The target is a Tautomerase family protein from Parvibium lacunae.

Target sequence: MMMALVRVDFHESRPPDFQEKIGEIITQVMREVLKVPDAENYVIAEAHSHTAVCHQPGVLDDAQRAQIVFIQITLNQGRTTDLKQAFYAELKQRMQEQLGVSTSAIYINLVEVDRANWAFA

Starting binder, an 88-residue minibinder: SEPAEEREEARRLLALLERAARSGEKISPRELRRIFIRIFVAISENGGPKQVFTRDQLRFLVAVAEANGLSTIAQILRRRLREYFGES

The two are predicted to dock like this:
């Protein structure tokens, strides 16, 4: 129930300290709600140019593209739906409170895997 | 943390909320969210809300969440109340 890999992808217009702060918030909420230890949580947070977000014309306007934050978390299966829902709500709330990110701009995907699907160094 | 330790901490936090309600003491939204997170962890670690709380205790937690604008938390707890205790 321990290992986790996190990708956080956002627009380069975010403030210079956004990458570090969002990584800290995600790590904290994953520890507190999902019980993922910091030492077993690998977070990659990356800013992207405007052209990196490839949507069909008319799906998102430029402001929406600049605001979207994608968070994909790969972790072991076994957590209840309620715990996952509490995690989404708490993470979004802290991102809004601490970083000013609109909760409607936050996309969270949990990819639950079997423990056998990991290969460690 | 062991499931039993999480259960006992969740029950202590419930008692704290009960005392605050009786005295009129206000608890900040941030602190309330942290309390409810501990409660959800305890429920999850112990296999369901029946392992941690009575029906009336869970009803009280719903009321606290609602009174303090914690609508997502209240919705989750109301669903659990219906699913595990037959509330309609």
């Amino acid at each position: 129930m321990m290992m986790a890999l996190v990708r956080v992808d956002f627009h380069e217009s975010r403030p210079p300290d956004f990458q570090e702060k969002i990584g800290e918030i995600i790590t904290q909420v994953m520890r507190e709600v999902l019980k993922v230890p910091d030492a077993e949580n690998y977070v990659i947070a990356e800013a992207h140019s405007h052209t990196a977000v490839c949507h069909q014309p008319g799906v998102l306007d430029d402001a929406q593209r600049a605001q979207i934050v994608f968070i994909q978390i790969t972790l072991n299966q076994g957590r209840t739906t309620d715990l996952k829902q509490a995690f989404y709500a708490e993470l979004k709330q802290r991102m809004q409170e601490q970083l000013g990110v609109s909760t409607s701009a936050i996309y969270i995907n949990l990819v639950e895997v079997d423990r056998a699907n990991w290969a460690f160094a | 943390s062991e499931p039993a330790e999480e259960r006992e901490e969740a029950r202590r936090l419930l008692a704290l909320l009960e005392r605050a309600a009786r005295s009129g003491e206000k608890i900040s939204p941030r602190e309330l969210r942290r309390i409810f997170i501990r409660i959800f962890v305890a429920i999850s670690e112990n296999g369901g809300p029946k392992q941690v709380f009575t029906r009336d205790q869970l009803r009280f937690l719903v009321a606290v969440a609602e009174a303090n604008g914690l609508s997502t938390i209240a919705q989750i707890l109301r669903r659990r109340l219906r699913e595990y205790f037959g509330e309609s």

Every structure here, and every verdict on binding, is computed from a modelled interface; nothing has been measured.

## Step 1: p.Val41Ala

This step changes Val41, in the binder's second helix, to alanine. The result is a predicted loss against the starting design, which remains the running best. Neither version settles into a pose the modelling trusts, so no contact can be blamed. Alanine does offer less nonpolar surface than valine, which may matter if this face of the helix meets the target.

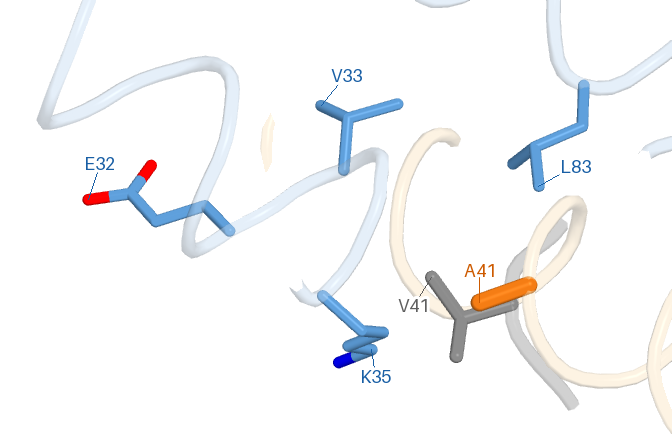
Close-up of p.Val41Ala, with the old side chain in gray, the new one in orange and the target's Glu32, Val33, Lys35 and Leu83 in blue. Dashes in these pictures mark polar contacts in a single prediction; a bond that most other predictions lack is treated as absent in the text.

## Step 2: p.Ser44Met

Here Ser44, also in helix 2 of the binder, becomes methionine. The change brings a predicted gain, and the design carrying it becomes the running best. Ser44 had no reliable placement, whereas Met44 rests against the target's Leu83. A plausible reason is that a long, nonpolar side chain suits a leucine better than a small polar one does.

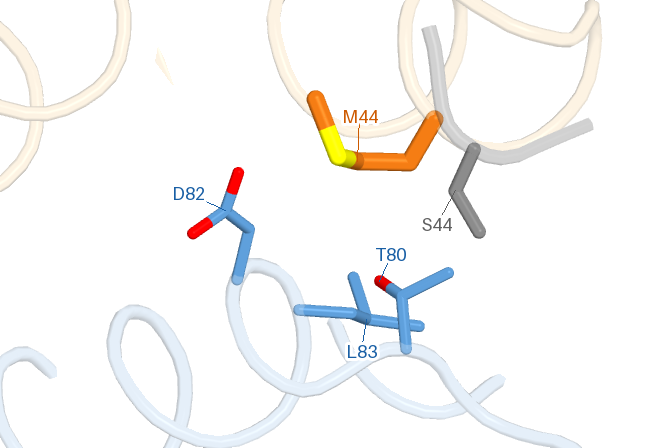
Close-up of p.Ser44Met beside the target's Thr80, Asp82 and Leu83.

## Step 3: p.Ile37Glu

The next change puts glutamate in place of Ile37 in helix 2. It is a large predicted loss, and the running best stands. In that design Ile37 lies against the target's Glu90; with Glu37 the model no longer gives a trustworthy pose. The likely problem is that the nonpolar side chain is gone and a negative charge has arrived where the target already has one.

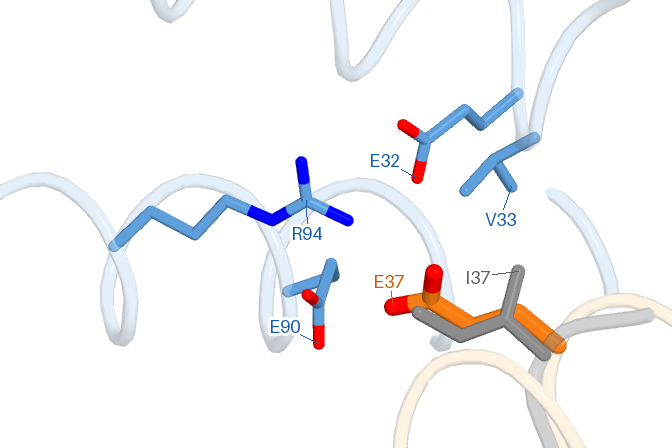
Close-up of p.Ile37Glu, the variant laid onto the earlier design's pose, with the target's Glu32, Val33, Glu90 and Arg94.

## Step 4: p.Glu6Asp and p.Glu45Lys

Two changes are made together: Glu6 in helix 1 becomes aspartate, and Glu45 in helix 2 becomes lysine. Together they give a large predicted loss, so neither is carried forward. In the running best, Glu6 forms a salt bridge with the target's Lys35, and Glu45 only grazes that same lysine. The variant has no dependable pose. A lysine at 45 would bring like charge towards Lys35, a reasonable suspect, but the step cannot separate the two changes.

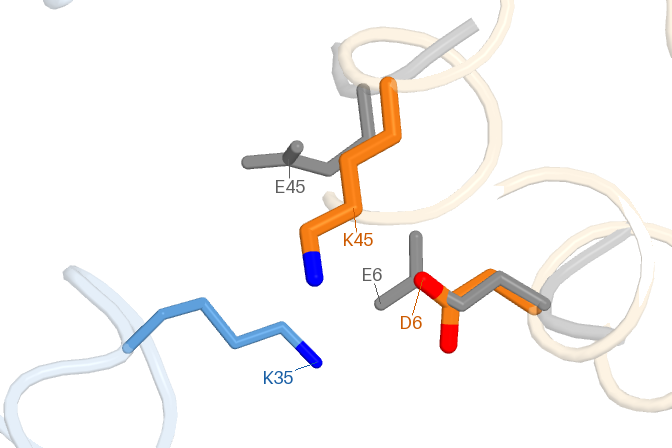
Close-up of p.Glu45Lys and p.Glu6Asp, the variant laid onto the earlier design's pose, with the target's Lys35.

## Step 5: p.Glu6Asp and p.Met44Glu

Glu6 again becomes aspartate, this time alongside a change of Met44 to glutamate. The pair yields a predicted gain and becomes the running best. Asp6 keeps the salt bridge to the target's Lys35. Met44 gives up its packing on Leu83, and Glu44 makes only slight contact with Thr80. Elsewhere, the binder's Ser1 gains a hydrogen bond to Lys35 and Glu45 a salt bridge to it, while Thr72 loses its packing on Ala89. The added polar contacts at Lys35 may explain the gain, though credit cannot be divided between the changes.

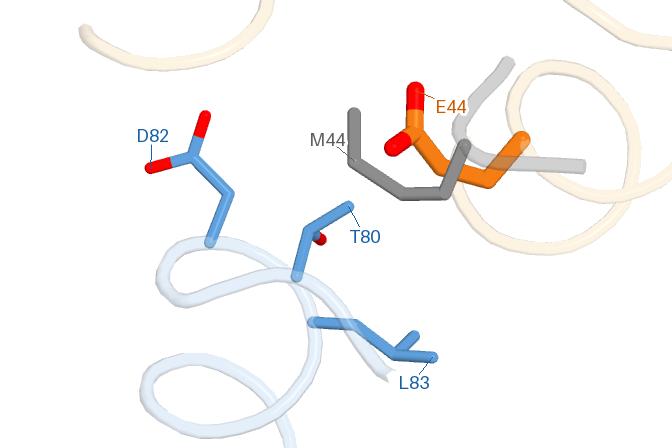
Close-up of p.Met44Glu beside the target's Thr80, Asp82 and Leu83.

## Step 6: p.Arg79Asn

In helix 4 of the binder, Arg79 is changed to asparagine. A predicted loss follows, and the running best is kept. Arg79 forms a salt bridge with the target's Asp82; Asn79 holds no lasting contact with the target. Asparagine is shorter and uncharged, so it probably cannot replace that charge pairing.

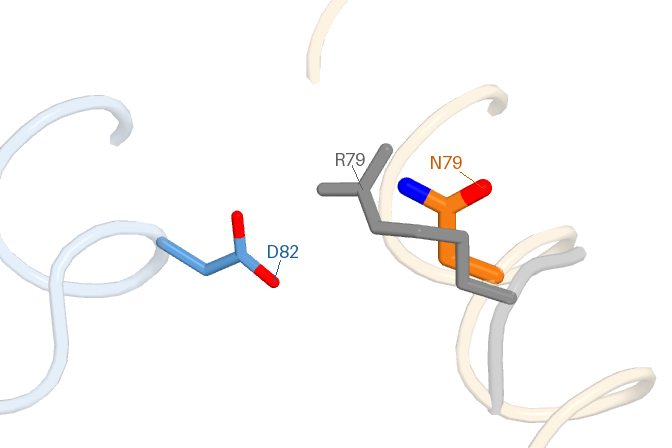
Close-up of p.Arg79Asn beside the target's Asp82.

## Step 7: p.Phe40Leu and p.Glu45Ser

Both changes fall in helix 2: Phe40 to leucine and Glu45 to serine. The prediction is essentially level with the running best, which stays in place. Phe40 packs against the target's Asp82, Leu83 and Ala86, but Leu40 just brushes Ala86. Ser45 loses the salt bridge to Lys35 and keeps a faint contact. In return, the binder's Ile37 packs on Val33, and Glu44 hydrogen-bonds to Thr80, including its backbone. These new contacts may offset the lost ones.

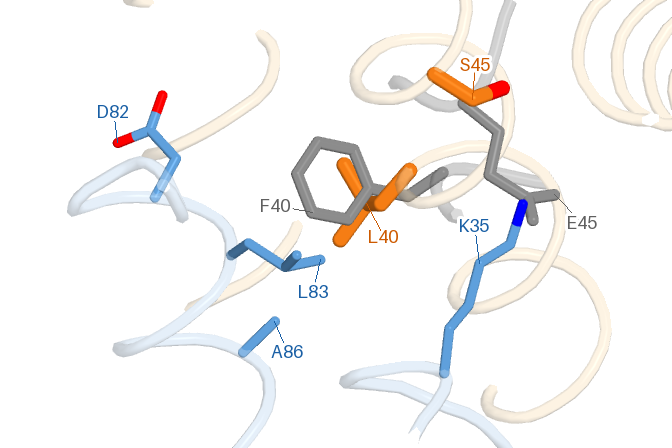
Close-up of p.Phe40Leu and p.Glu45Ser with the target's Lys35, Asp82, Leu83 and Ala86.

## Step 8: p.Ile76Ser

Ile76, in helix 4, is replaced by serine. This is a predicted loss, and the running best does not move. Ile76 packs on the target's Asp82, a contact that Ser76 reduces to a light touch. Glu44 gains a hydrogen bond to Thr80, but Glu45 loses its salt bridge to Lys35. The small, polar serine probably cannot supply the nonpolar bulk of isoleucine.

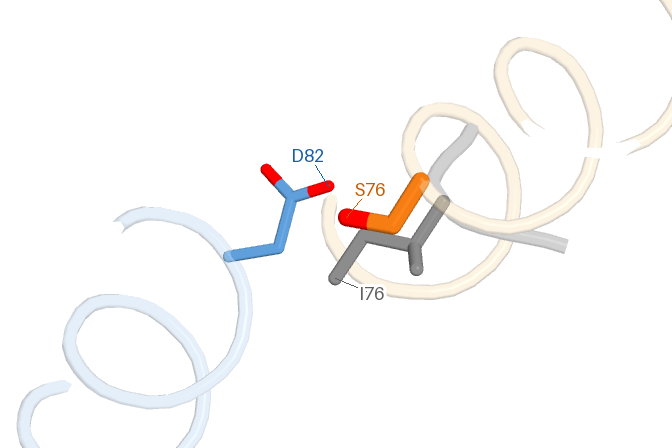
Close-up of p.Ile76Ser beside the target's Asp82.

## Step 9: p.Glu45Arg

Glu45 in helix 2 is now changed, by itself, to arginine. The outcome is a predicted loss, leaving the running best as it was. Arg45 still lies against the target's Lys35, but the salt bridge is gone. Arg30 of the binder also loses its salt bridge with Glu97, while Glu44 gains a hydrogen bond to Thr80. Placing positive charge against a lysine is the probable fault.

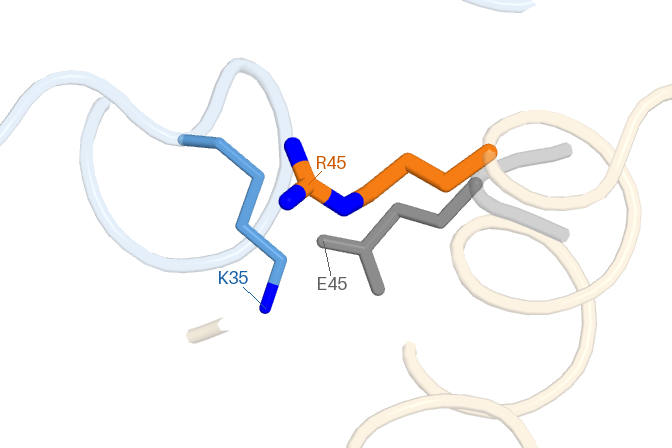
Close-up of p.Glu45Arg beside the target's Lys35.

## Step 10: p.Ile37Pro

Ile37 is changed again, now to proline. A large predicted loss results, and the running best is retained. The isoleucine's packing on the target's Glu90 gives way to a model with no pose to rely on. Proline lacks the backbone hydrogen that helices use for hydrogen bonding, so it may disturb helix 2 as well as remove the isoleucine side chain.

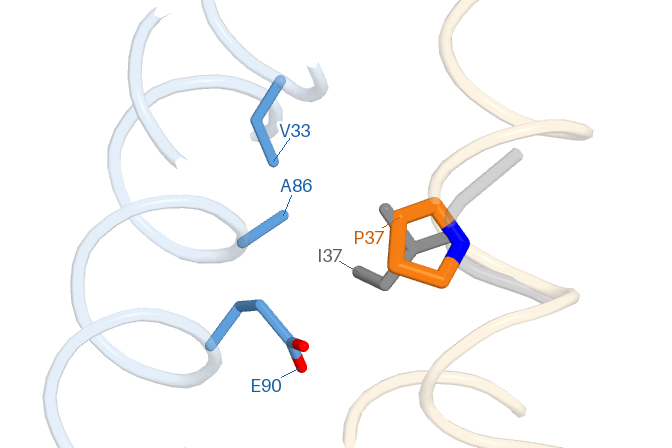
Close-up of p.Ile37Pro, the variant laid onto the earlier design's pose, with the target's Val33, Ala86 and Glu90.

## Step 11: p.Val41Thr and p.Ile73Leu

Val41 in helix 2 becomes threonine, and Ile73 in helix 4 becomes leucine. Together they bring a predicted loss, and the running best continues unchanged. The altered residues themselves show little reason for it: Thr41 still packs on the target's Val33 and adds Lys35, and residue 73 skims Ala86 before and after. Elsewhere, Thr72 gains packing on Ala89, but Ser1 and Asp6 lose their polar contacts with Lys35, and Arg30 its packing on Glu97. Those losses may be the cause; which change brings them about is unclear.

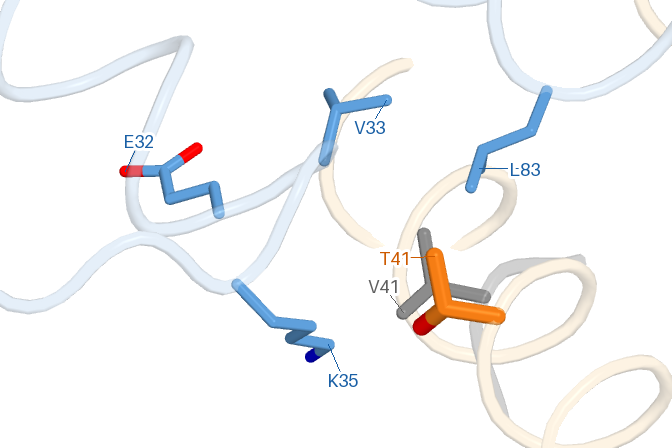
Close-up of p.Val41Thr with the target's Glu32, Val33, Lys35 and Leu83.

## Step 12: p.Arg30Asn and p.Arg34Ser

Two arginines of helix 2 are changed, Arg30 to asparagine and Arg34 to serine. The pair gives a predicted loss and is not carried forward. Arg30 packs on the target's Glu97 and forms a salt bridge with it; Asn30 makes only marginal contact there. Arg34 sits near Arg94, a like charge, and Ser34 has no stable contact. Losing the attraction to Glu97 could outweigh relief from the repulsion, but the pair leaves this untested.

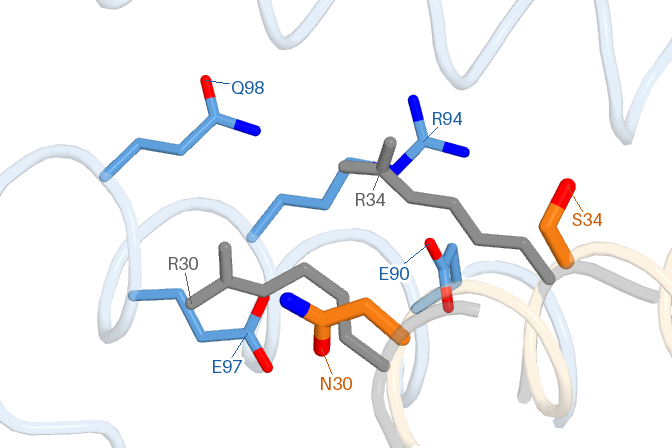
Close-up of p.Arg34Ser and p.Arg30Asn with the target's Glu90, Arg94, Glu97 and Gln98.

## Step 13: p.Arg80Gln

Arg80, in helix 4, becomes glutamine. This is a large predicted gain, and the variant becomes the running best. The salt bridge between Arg80 and the target's Asp82 is replaced by a hydrogen bond from Gln80. Ile37 now also packs on Val33, and Glu44 hydrogen-bonds to Thr80, including its backbone. Against that, Ser1 loses its hydrogen bond to Lys35, Arg30 its packing on Glu97 and Phe40 its packing on Asp82. The local swap does not obviously explain so large a gain; the new contacts in helix 2 may contribute.

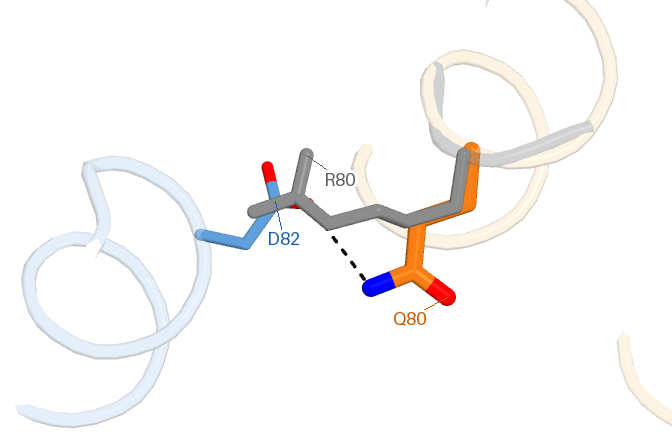
Close-up of p.Arg80Gln beside the target's Asp82, with the old binder laid onto the new pose.

## Step 14: p.Arg33Pro

Arg33, in helix 2, is changed to proline. The prediction is a large loss, and the running best holds. Arg33 forms salt bridges with the target's Glu90 and Glu97 and packs on Gln93, while Pro33 merely grazes Glu90 and Gln93. Ile37 picks up packing on Ala86. Proline carries no charge to pair with the two glutamates and is a poor fit within a helix, so either effect could be responsible.

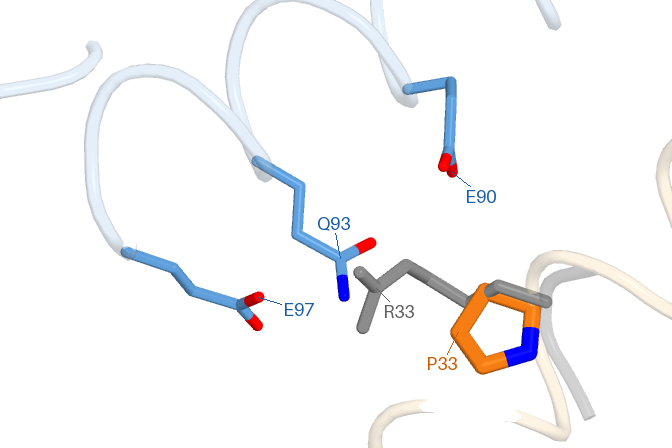
Close-up of p.Arg33Pro with the target's Glu90, Gln93 and Glu97.

## Step 15: p.Ser71Thr

In helix 4, Ser71 becomes threonine. No predicted change of note results, and the running best stays. Neither side chain keeps any contact with the target. The two are also chemically similar, both small and carrying a hydroxyl group, which fits the flat result.

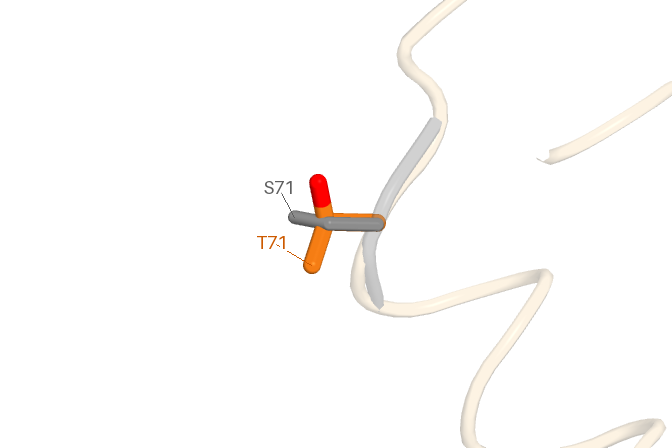
Close-up of p.Ser71Thr, with no target residue near enough to be drawn.

## Step 16: p.Ile76Thr

Ile76 is changed once more, to threonine. It is a large predicted loss, and the running best remains. Ile76 now packs on the target's Asp82, Gln85 and Ala86, and Thr76 keeps only Asp82. Thr72 also loses its packing on Ala89. Threonine is smaller and more polar than isoleucine, which probably leaves this patch poorly covered.

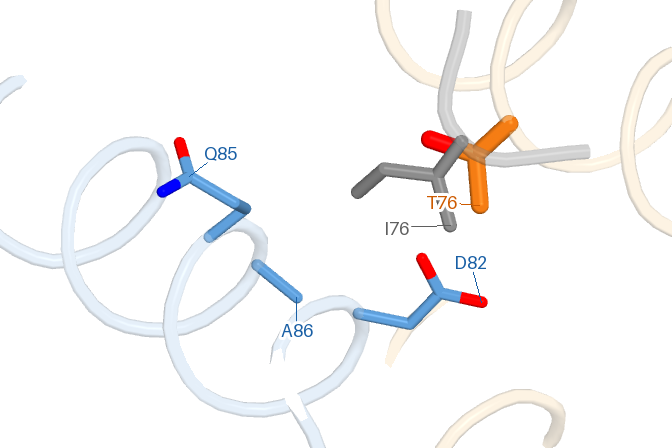
Close-up of p.Ile76Thr with the target's Asp82, Gln85 and Ala86.

## Step 17: p.Ser23Glu

Ser23, in helix 1, becomes glutamate. The forecast is neither gain nor loss, so the running best is not replaced. Residue 23 has no lasting contact with the target in either form. Even an added charge appears to matter little here, presumably because the position lies outside the interface.

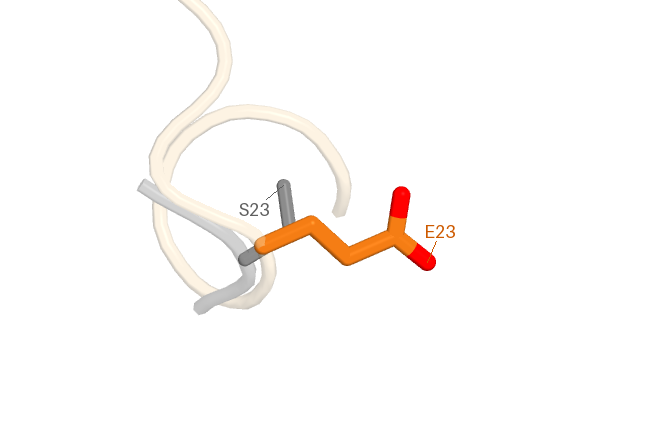
Close-up of p.Ser23Glu, with no target residue near enough to be drawn.

## Step 18: p.Glu44Lys and p.Ile76Trp

Glu44 in helix 2 becomes lysine, and Ile76 in helix 4 becomes tryptophan. The outcome is a large predicted loss, and the running best stands. Lys44 keeps a hydrogen bond to the target's Thr80 and gains a salt bridge with Asp82, but loses the bond to Thr80's backbone and the packing on Leu83. Trp76 hydrogen-bonds to Asp82 without isoleucine's packing on Gln85 and Ala86. Arg30 and Phe40 gain packing, while Ile37 loses Val33, Glu45 its salt bridge to Lys35 and Thr72 its packing on Ala89. The lost packing at 76 is a likely contributor, though the changes were not tested apart.

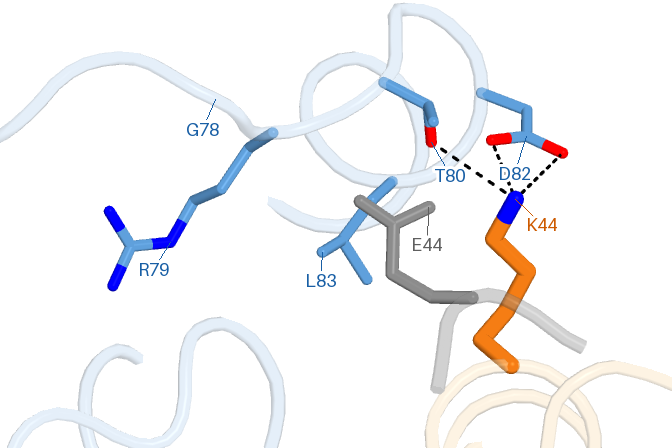
Close-up of p.Glu44Lys with the target's Gly78, Arg79, Thr80, Asp82 and Leu83.

## The final design

The overall best is the design from step 13, which differs from the start by p.Glu6Asp, p.Ser44Glu and p.Arg80Gln. It is predicted to bind far better than the starting design.

Final binder: SEPAEDREEARRLLALLERAARSGEKISPRELRRIFIRIFVAIEENGGPKQVFTRDQLRFLVAVAEANGLSTIAQILRRQLREYFGES

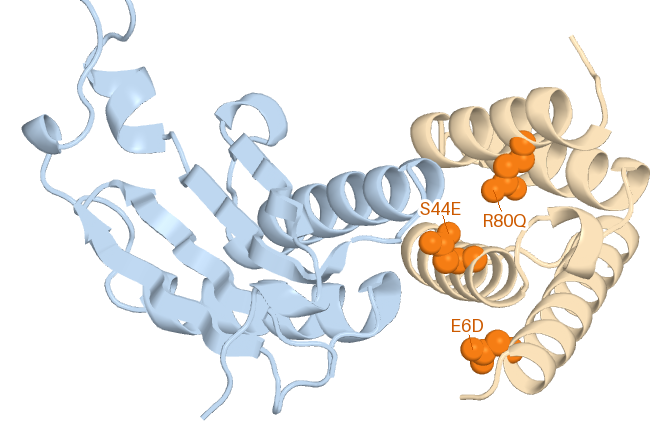
The whole final complex, with the target in pale blue, the binder in pale orange and the side chains that differ from the start as orange spheres.

## What this target wants from a binder

The predictions favor a nonpolar core flanked by matched charges. Isoleucine suits positions 37 and 76, where every replacement tried accompanies a loss. Valine is favored at 41, though one of its two replacements came with a second change. Phe40 packs on Ala86, but leucine there, paired with another change, costs nothing overall.

Around that core, the target's Lys35 favors acidic partners at 6 and 45. Arginine at 45 is unfavorable, while serine, tested only in a pair, is tolerated. Glutamate at 44 serves Thr80 and Leu83. Arg33 answers Glu90 and Glu97; Arg79 answers Asp82, where glutamine at 80 is preferred to a second arginine. The value of Arg30 and Arg34 remains unresolved.

The predictions advise against positive charge facing Lys35, proline within helix 2, and small polar residues at 76. Positions 23 and 71, away from the target, offer little to gain from the changes tried.